The target is the bacterial transcriptional repressor SmtB homolog.

Target sequence: MLVALADPTRRTIFEALPQGPRSVGELSAISGVSSSAVSQHLKVLREARLVMMRAAGNRRLYSLDPRGLADARDYLEQFWPSAIAAYSAALSTASADMADGES

Starting minibinder sequence: SERERNRKEAARLLAKAKDLEERLKKALERFKGYKELAKQIERLIEFLQVAQSFIRVIGEKDGRFLKKMAGILDVIADLVEELEAQ

This is the structural model for those sequences.
Amino acid sequence: MLVALADPTRRTIFEALPQGPRSVGELSAISGVSSSAVSQHLKVLREARLVMMRAAGNRRLYSLDPRGLADARDYLEQFWPSAIAAYSAALSTASADMADGES
Amino acid sequence: SERERNRKEAARLLAKAKDLEERLKKALERFKGYKELAKQIERLIEFLQVAQSFIRVIGEKDGRFLKKMAGILDVIADLVEELEAQ
């Protein structure tokens, strides 16, 4: 899930969707990358269940996926304890090495 | 209203997350010689970037998320202060 939003262009696309459904062309204009690149980013976001697609005649419209958003929010909130632990351990190790180097 | 309160809190948390992100990027240059610490700093930066996207996308409608995120950002702020004191 966090990997799906690690890319800054995918974050831009994701952030454009709360305003309502958008086509690939609209997202290309917003993000500044080609329609082909937008389609590839949307595939990743759809596989992560962050966006969904609806056909409207000849157009494909993309919007936020409410169920996937809830799951991703919960994952983001649950990711945090292990991240804190790893950071704290790495800082403790580095601090010990700095003290040894100074003395 | 609840939505207006959430919008104000989301704006506050976005500013805080961006400030912490920038401080971590600066600290990363000091600590690039400490490979594991630099790796964890980069992970925190990525977390802050993703968190900002979620605050922008769902924050006005999800006060519970904002409350949890505020607590998380408080802890990250303490870690950043400790890092900067090294």
């Amino acid at each position: 899930m966090l990997v799906a939003l690690a890319d800054p262009t995918r974050r831009t696309i994701f952030e454009a969707l709360p305003q309502g459904p958008r086509s690939v062309g609209e997202l290309s204009a917003i993000s500044g990358v080609s329609s082909s690149a937008v389609s590839q980013h949307l595939k990743v976001l759809r596989e992560a269940r962050l966006v969904m697609m609806r056909a409207a005649g000849n157009r494909r419209l993309y919007s936020l996926d409410p169920r996937g958003l809830a799951d991703a929010r919960d994952y983001l909130e649950q990711f945090w304890p292990s991240a804190i632990a790893a950071y704290s351990a790495a800082l403790s190790t580095a601090s010990a090495d700095m003290a040894d180097g100074e003395s | 209203s609840e939505r207006e309160r959430n919008r104000k809190e989301a704006a506050r948390l976005l500013a805080k997350a961006k400030d912490l992100e920038e401080r971590l990027k600066k600290a990363l240059e000091r600590f690039k010689g400490y490979k594991e610490l630099a790796k964890q700093i980069e992970r925190l930066i990525e977390f802050l970037q993703v968190a900002q996207s979620f605050i922008r996308v769902i924050g006005e409608k999800d006060g519970r998320f904002l409350k949890k995120m505020a607590g998380i950002l408080d802890v990250i702020a303490d870690l950043v202060e400790e890092l900067e004191a090294q």

Every structure and binding outcome here comes from computation, not from experiment.

Binder loop residue Tyr34 rests on target Ala94 and Met98, while Gln86, at the binder's end, touches target Leu91 and Met98 and hydrogen-bonds to Ser95. Which direction does binding move with Y34W and Q86P?

Prediction: Nowhere; computed binding stays about flat. Trp34 keeps both contacts, Pro86 makes no lasting ones, and binder Phe31 leaves target Met98, suggesting that the lost contacts matter little. The starting design remains the template, the best design so far and the basis of the next variant.

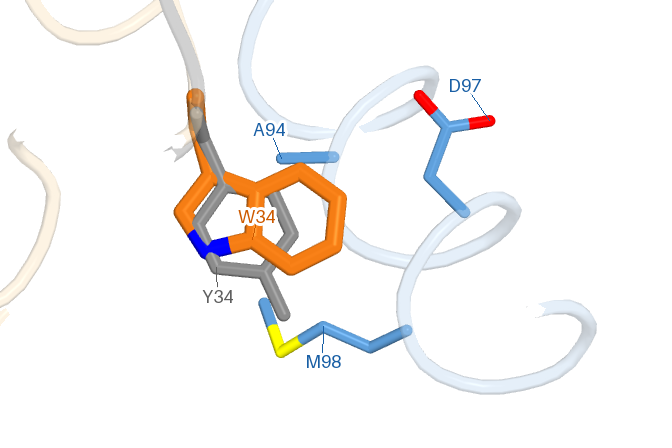
Y34W beside target Ala94, Asp97 and Met98, with the old side chain gray, the new one orange and target residues blue. These views use one predicted model apiece and draw its polar contacts as dashes; the text counts only contacts that most of the models share.

Val57 in binder helix 2 contacts target Phe14, Glu15, Pro18 and Leu64, and Glu82 in helix 3 meets target Leu91. Are V57A and E82R worth making together?

Prediction: Probably not; binding is predicted to fall. Arg82 still meets Leu91, but Ala57 reaches only Phe14. Lost nonpolar packing is the likelier cause, though the substitutions are not tested separately.

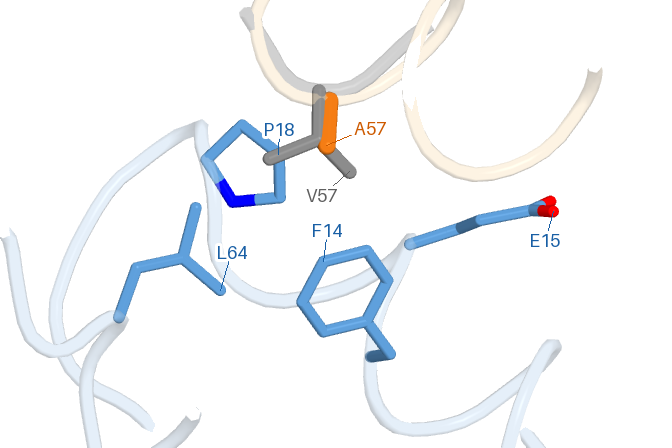
V57A with target Phe14, Glu15, Pro18 and Leu64.

Val50 in binder helix 2 lies against target Leu2 and Leu5. If V50I is introduced, does binding go down?

Prediction: No, modelled binding goes up. Ile50 touches the same leucines, and its extra carbon probably fills this hydrophobic patch more snugly. V50I joins the template.

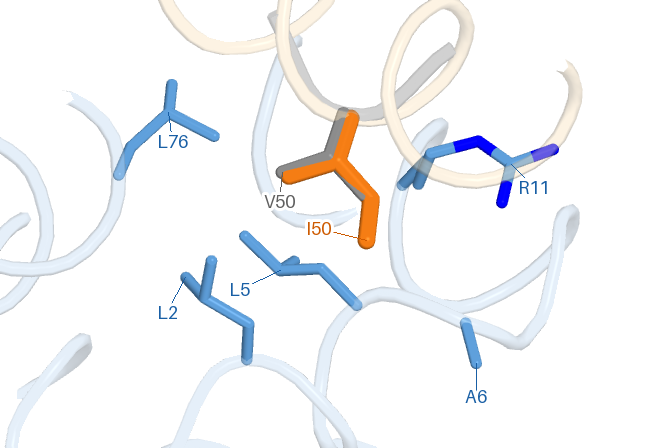
V50I with target Leu2, Leu5 and their neighbours.

Gln40 in binder helix 2 touches target Ala86, Tyr87 and Ala90. Would Q40A help or hurt the interaction?

Prediction: Neither, really, as computed. Ala40 retains only Tyr87, so the contacts with the target alanines seem dispensable. The template keeps Gln40.

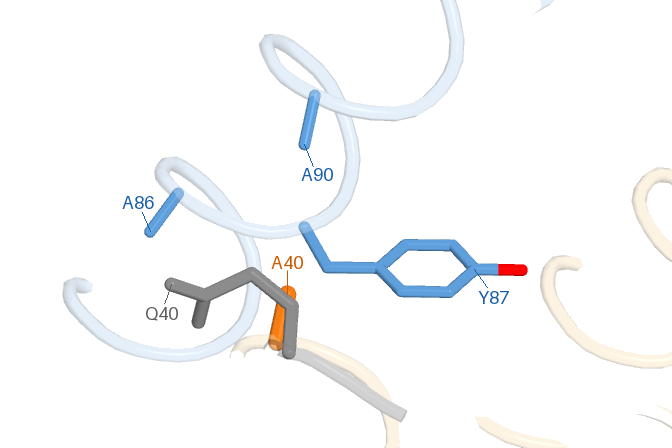
Q40A with target Ala86, Tyr87 and Ala90.

Binder Val57 sits among target Phe14, Glu15, Pro18 and Leu64. Which way does binding move with V57W?

Prediction: Sharply downward in the model. Trp57 loses Glu15. Binder Ile58 shifts from target Arg73 to Leu69, while binder Phe54 and Leu79 lose target Phe14 and Ile84, respectively. The large ring probably crowds the site and disturbs the wider fit.

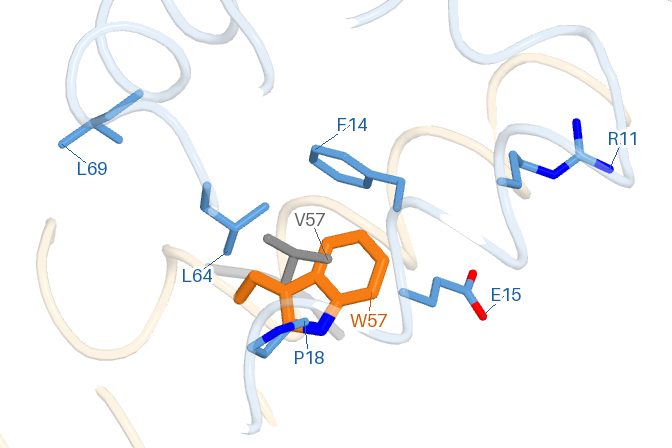
V57W with target Phe14, Glu15, Pro18, Leu64 and Leu69.

Binder loop residue Asp62 forms a salt bridge with target Arg73. Is D62W worth making?

Prediction: Probably not; weaker binding is expected. Trp62 lies against Arg73 but cannot pair with its charge, a likely reason for the drop. Binder Gln40 also loses target Ala90, and binder Leu83 loses target Tyr87.

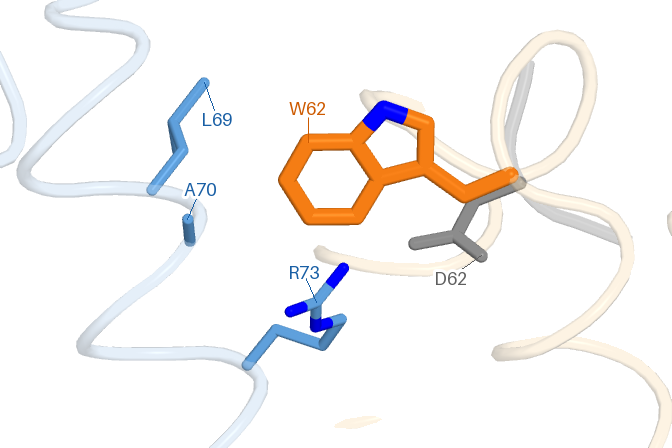
D62W with target Leu69, Ala70 and Arg73.

The binder's terminal Gln86 touches target Leu91 and Met98 and hydrogen-bonds to Ser95. Does binding go down with Q86H?

Prediction: No, it is expected to hold steady. Histidine, also able to hydrogen-bond, reproduces these contacts and seems an even trade, although binder Leu83 loses target Tyr87. The template is unchanged.

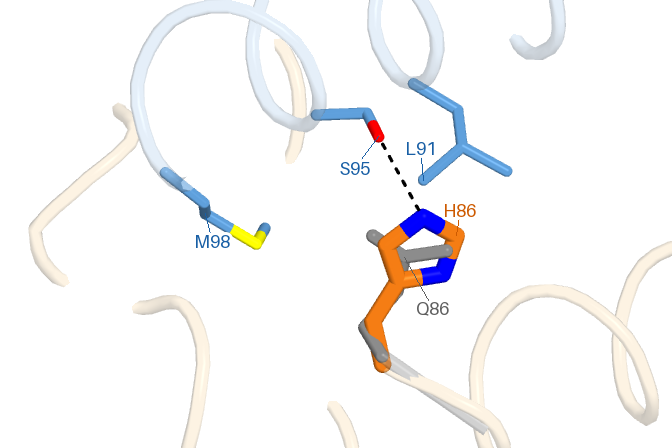
Q86H with target Leu91, Ser95 and Met98.

From its loop, binder Tyr34 leans on target Ala94 and Met98. Would Y34Q help or hurt?

Prediction: Neither; computed binding is about the same. Gln34 keeps only Ala94, suggesting that an aromatic ring is unnecessary here. Tyr34 stays in the template.

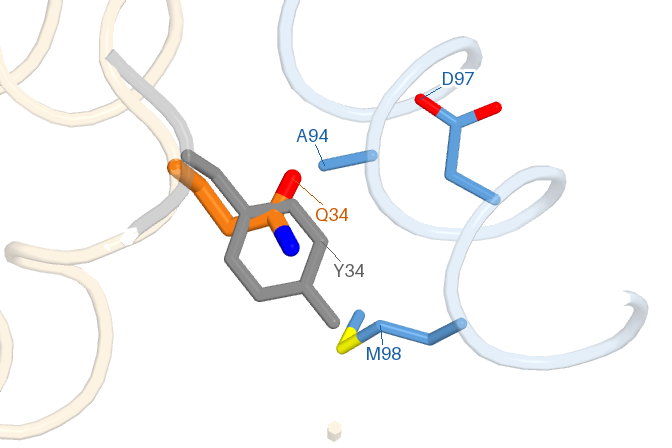
Y34Q with target Ala94, Asp97 and Met98.

Glu46 in binder helix 2 touches target Ala6. In which direction does E46L move binding?

Prediction: Upward, as modelled. Leu46 still touches Ala6, whose methyl group probably suits a nonpolar partner better than a charged one. Binder Leu44 gains target Trp80, while binder Leu79 and Leu83 lose target Ile84 and Tyr87, respectively. E46L joins V50I in the template.

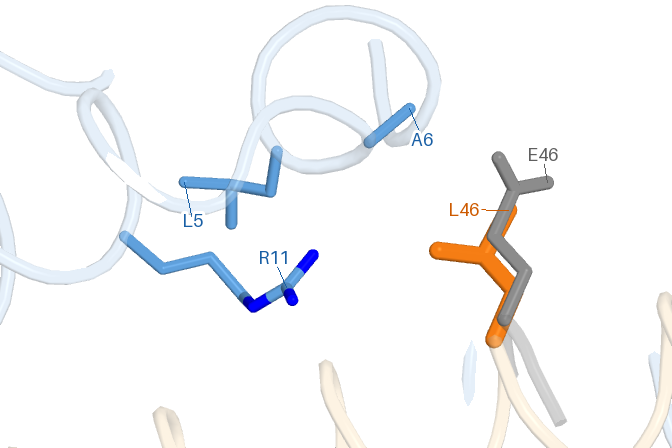
E46L with target Leu5, Ala6 and Arg11.

In binder helix 2, Leu46 meets target Ala6, and Ile50 meets target Leu2 and Leu5. Is a variant with L46Q and I50Y worthwhile?

Prediction: Probably not; a fall in binding is predicted. Both positions keep their partners. Binder Arg56 gains packing against target Glu15, and binder Gln49 loses its hydrogen bond to target Arg11. Added polarity or tyrosine's bulk may suit this patch poorly, but neither substitution can be singled out.

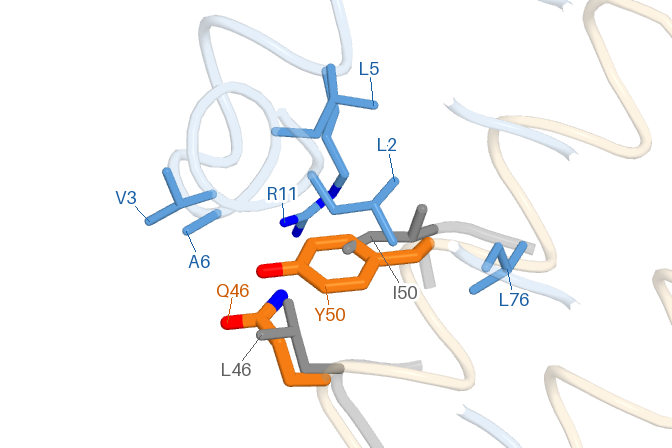
L46Q and I50Y with target Leu2, Leu5, Ala6 and Arg11.

Leu44 in binder helix 2 contacts target Trp80 and Tyr87. If L44A is introduced, does binding drop?

Prediction: No, modelled binding holds steady. Ala44 keeps only Trp80, and hydrogen bonds vanish between binder Gln49 and target Arg11 and between the binder's Leu79 backbone and target Tyr87. The contacts do not explain this tolerance. The template keeps Leu44.

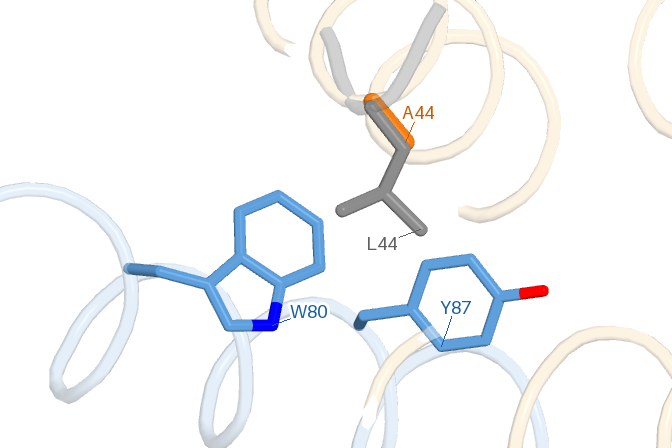
L44A with target Trp80 and Tyr87.

Phe54 in binder helix 2 nestles among target Leu5, Phe14, Leu69, Ala72, Arg73 and Leu76, and Val75 in helix 3 touches target Ile84. Would F54S with V75I help or hurt?

Prediction: Hurt, with a large computed loss. Ile75 keeps Ile84, but Ser54 has no stable partner, and neighbouring binder residues lose packing against target Phe14, Arg73 and Glu77. An emptied hydrophobic pocket is the likely cause, though this variant alone cannot separate the substitutions.

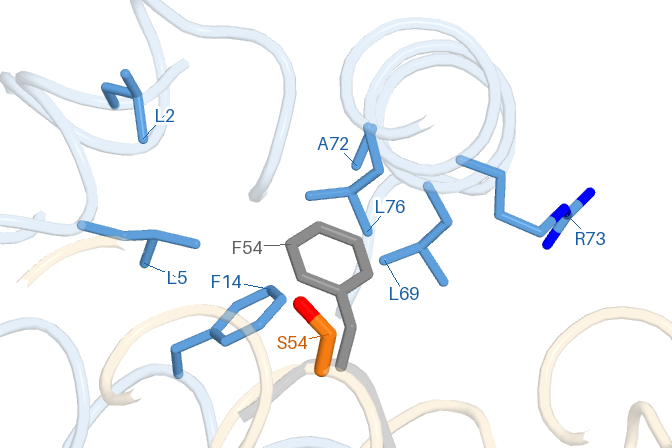
F54S with target Leu5, Phe14, Leu69, Ala72, Arg73 and Leu76.

Arg56 in binder helix 2 makes a salt bridge with target Glu15. Which way does R56E move binding?

Prediction: Downward in the model. Glu56 puts a negative charge close to Glu15, presumably turning attraction into repulsion.

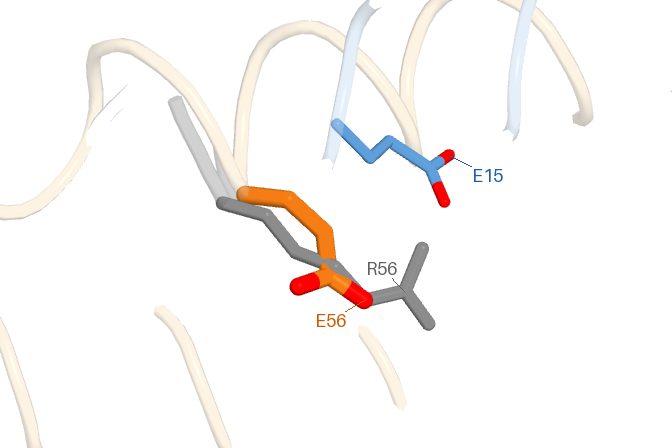
R56E with target Glu15.

Binder Phe54 fills the pocket lined by target Leu5, Phe14, Leu69, Ala72, Arg73 and Leu76. Is F54Y worth trying?

Prediction: Probably not; binding is expected to weaken. Tyr54 hydrogen-bonds to the Leu69 backbone but loses Leu5 and Phe14, and binder Val57 and Ile58 lose target Leu64 and Arg73, respectively. Accommodating the hydroxyl seems to cost more packing than the new bond repays.

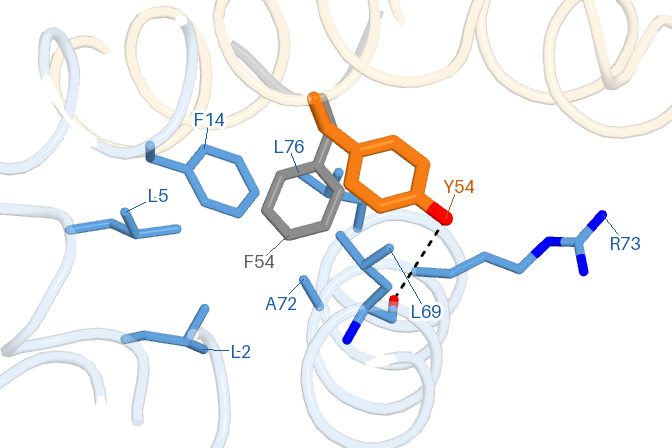
F54Y with target Leu5, Phe14, Leu69 and their neighbours.

Binder Phe54 occupies that same pocket, and Val57, a helical turn away, touches target Phe14, Glu15, Pro18 and Leu64. Does binding go down with F54I and V57A?

Prediction: Yes, computed binding drops steeply. Ile54 reaches only target Ala72 and Leu76, and Ala57 only Phe14. Both remain nonpolar, so size and shape probably matter too, though each substitution's share is unknown.

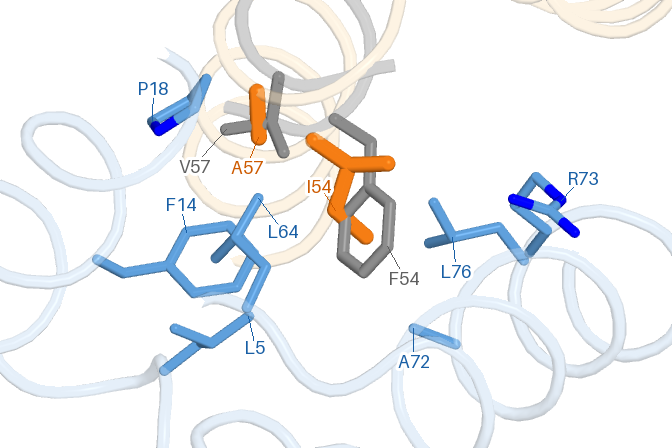
F54I and V57A with target Phe14, Pro18, Leu64, Ala72 and Leu76.

Val75 in binder helix 3 rests against target Ile84. Would V75I alone help or hurt?

Prediction: Neither, really; little change is expected. Ile75 keeps the same contact, and the template retains valine. This points to F54S as the source of the large loss when the two were combined.

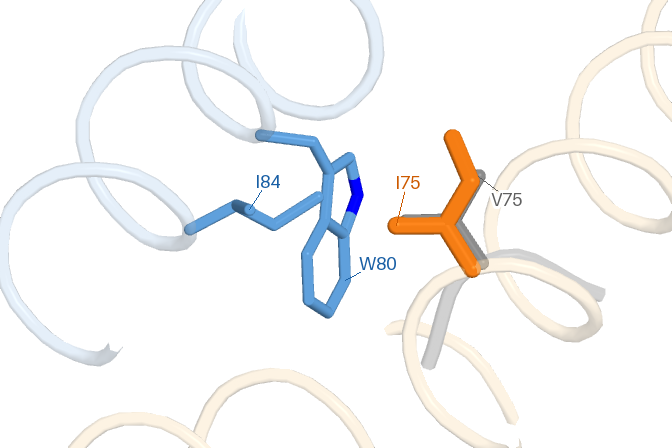
V75I with target Trp80 and Ile84.

Phe47 in binder helix 2 contacts target Phe79 and Trp80, and Ile76 in helix 3 also meets Trp80. Which direction does binding move with F47G and I76L?

Prediction: Upward, as computed. Gly47 only grazes target Leu76, Phe79 and Trp80, while the binder's Leu76 reaches target Trp80 and Ile84. Binder Ile41, Leu44 and Leu48 gain target Tyr87, Ala83 and Trp80, respectively, although the hydrogen bond to target Arg11 and binder Gln86's contact with target Met98 disappear. Removing the ring may let the helices settle closer, or leucine may simply fit better; neither substitution is tested alone. Both enter the template.

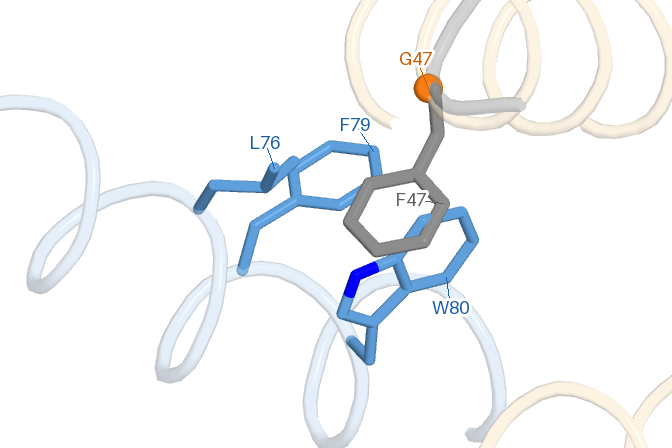
F47G with target Leu76, Phe79 and Trp80.

The best design overall carries E46L, F47G, V50I and I76L. It is predicted to bind far better than the start, and its interface is modelled with confidence.

Final sequence: SERERNRKEAARLLAKAKDLEERLKKALERFKGYKELAKQIERLILGLQIAQSFIRVIGEKDGRFLKKMAGILDVLADLVEELEAQ

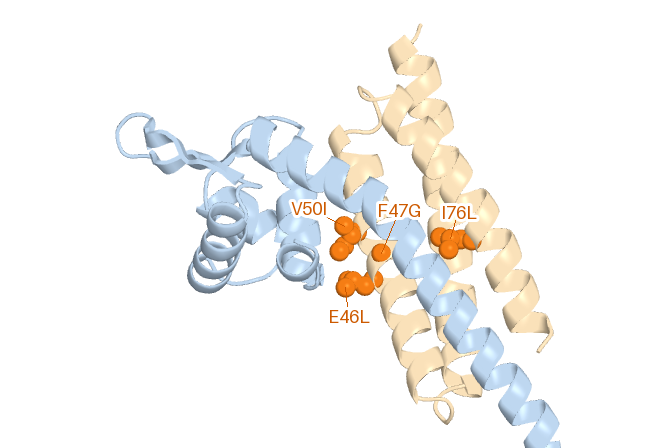
The final complex, with the target pale blue, the binder pale orange and side chains that differ from the start as orange spheres.

The predictions favor a closely fitted hydrophobic face on binder helix 2. That means phenylalanine at 54 for the pocket around target Phe14, Leu69 and Leu76, compact valine at 57 beside target Pro18 and Leu64, and leucine at 46 with isoleucine at 50 against target Leu2, Leu5 and Ala6. They also favor complementary charges, with binder Arg56 facing target Glu15 and binder Asp62 facing target Arg73. Near target Trp80, binder Gly47 and Leu76 are favored as a pair.

Binder positions 34, 40, 44, 75 and 86 tolerate the substitutions tried, without predicted gain. The predictions argue against a small or polar residue at 54, tryptophan at 57 and breaking either salt bridge. Alanine at 57, glutamine at 46 and tyrosine at 50 also look unfavorable, though each appears only alongside another substitution.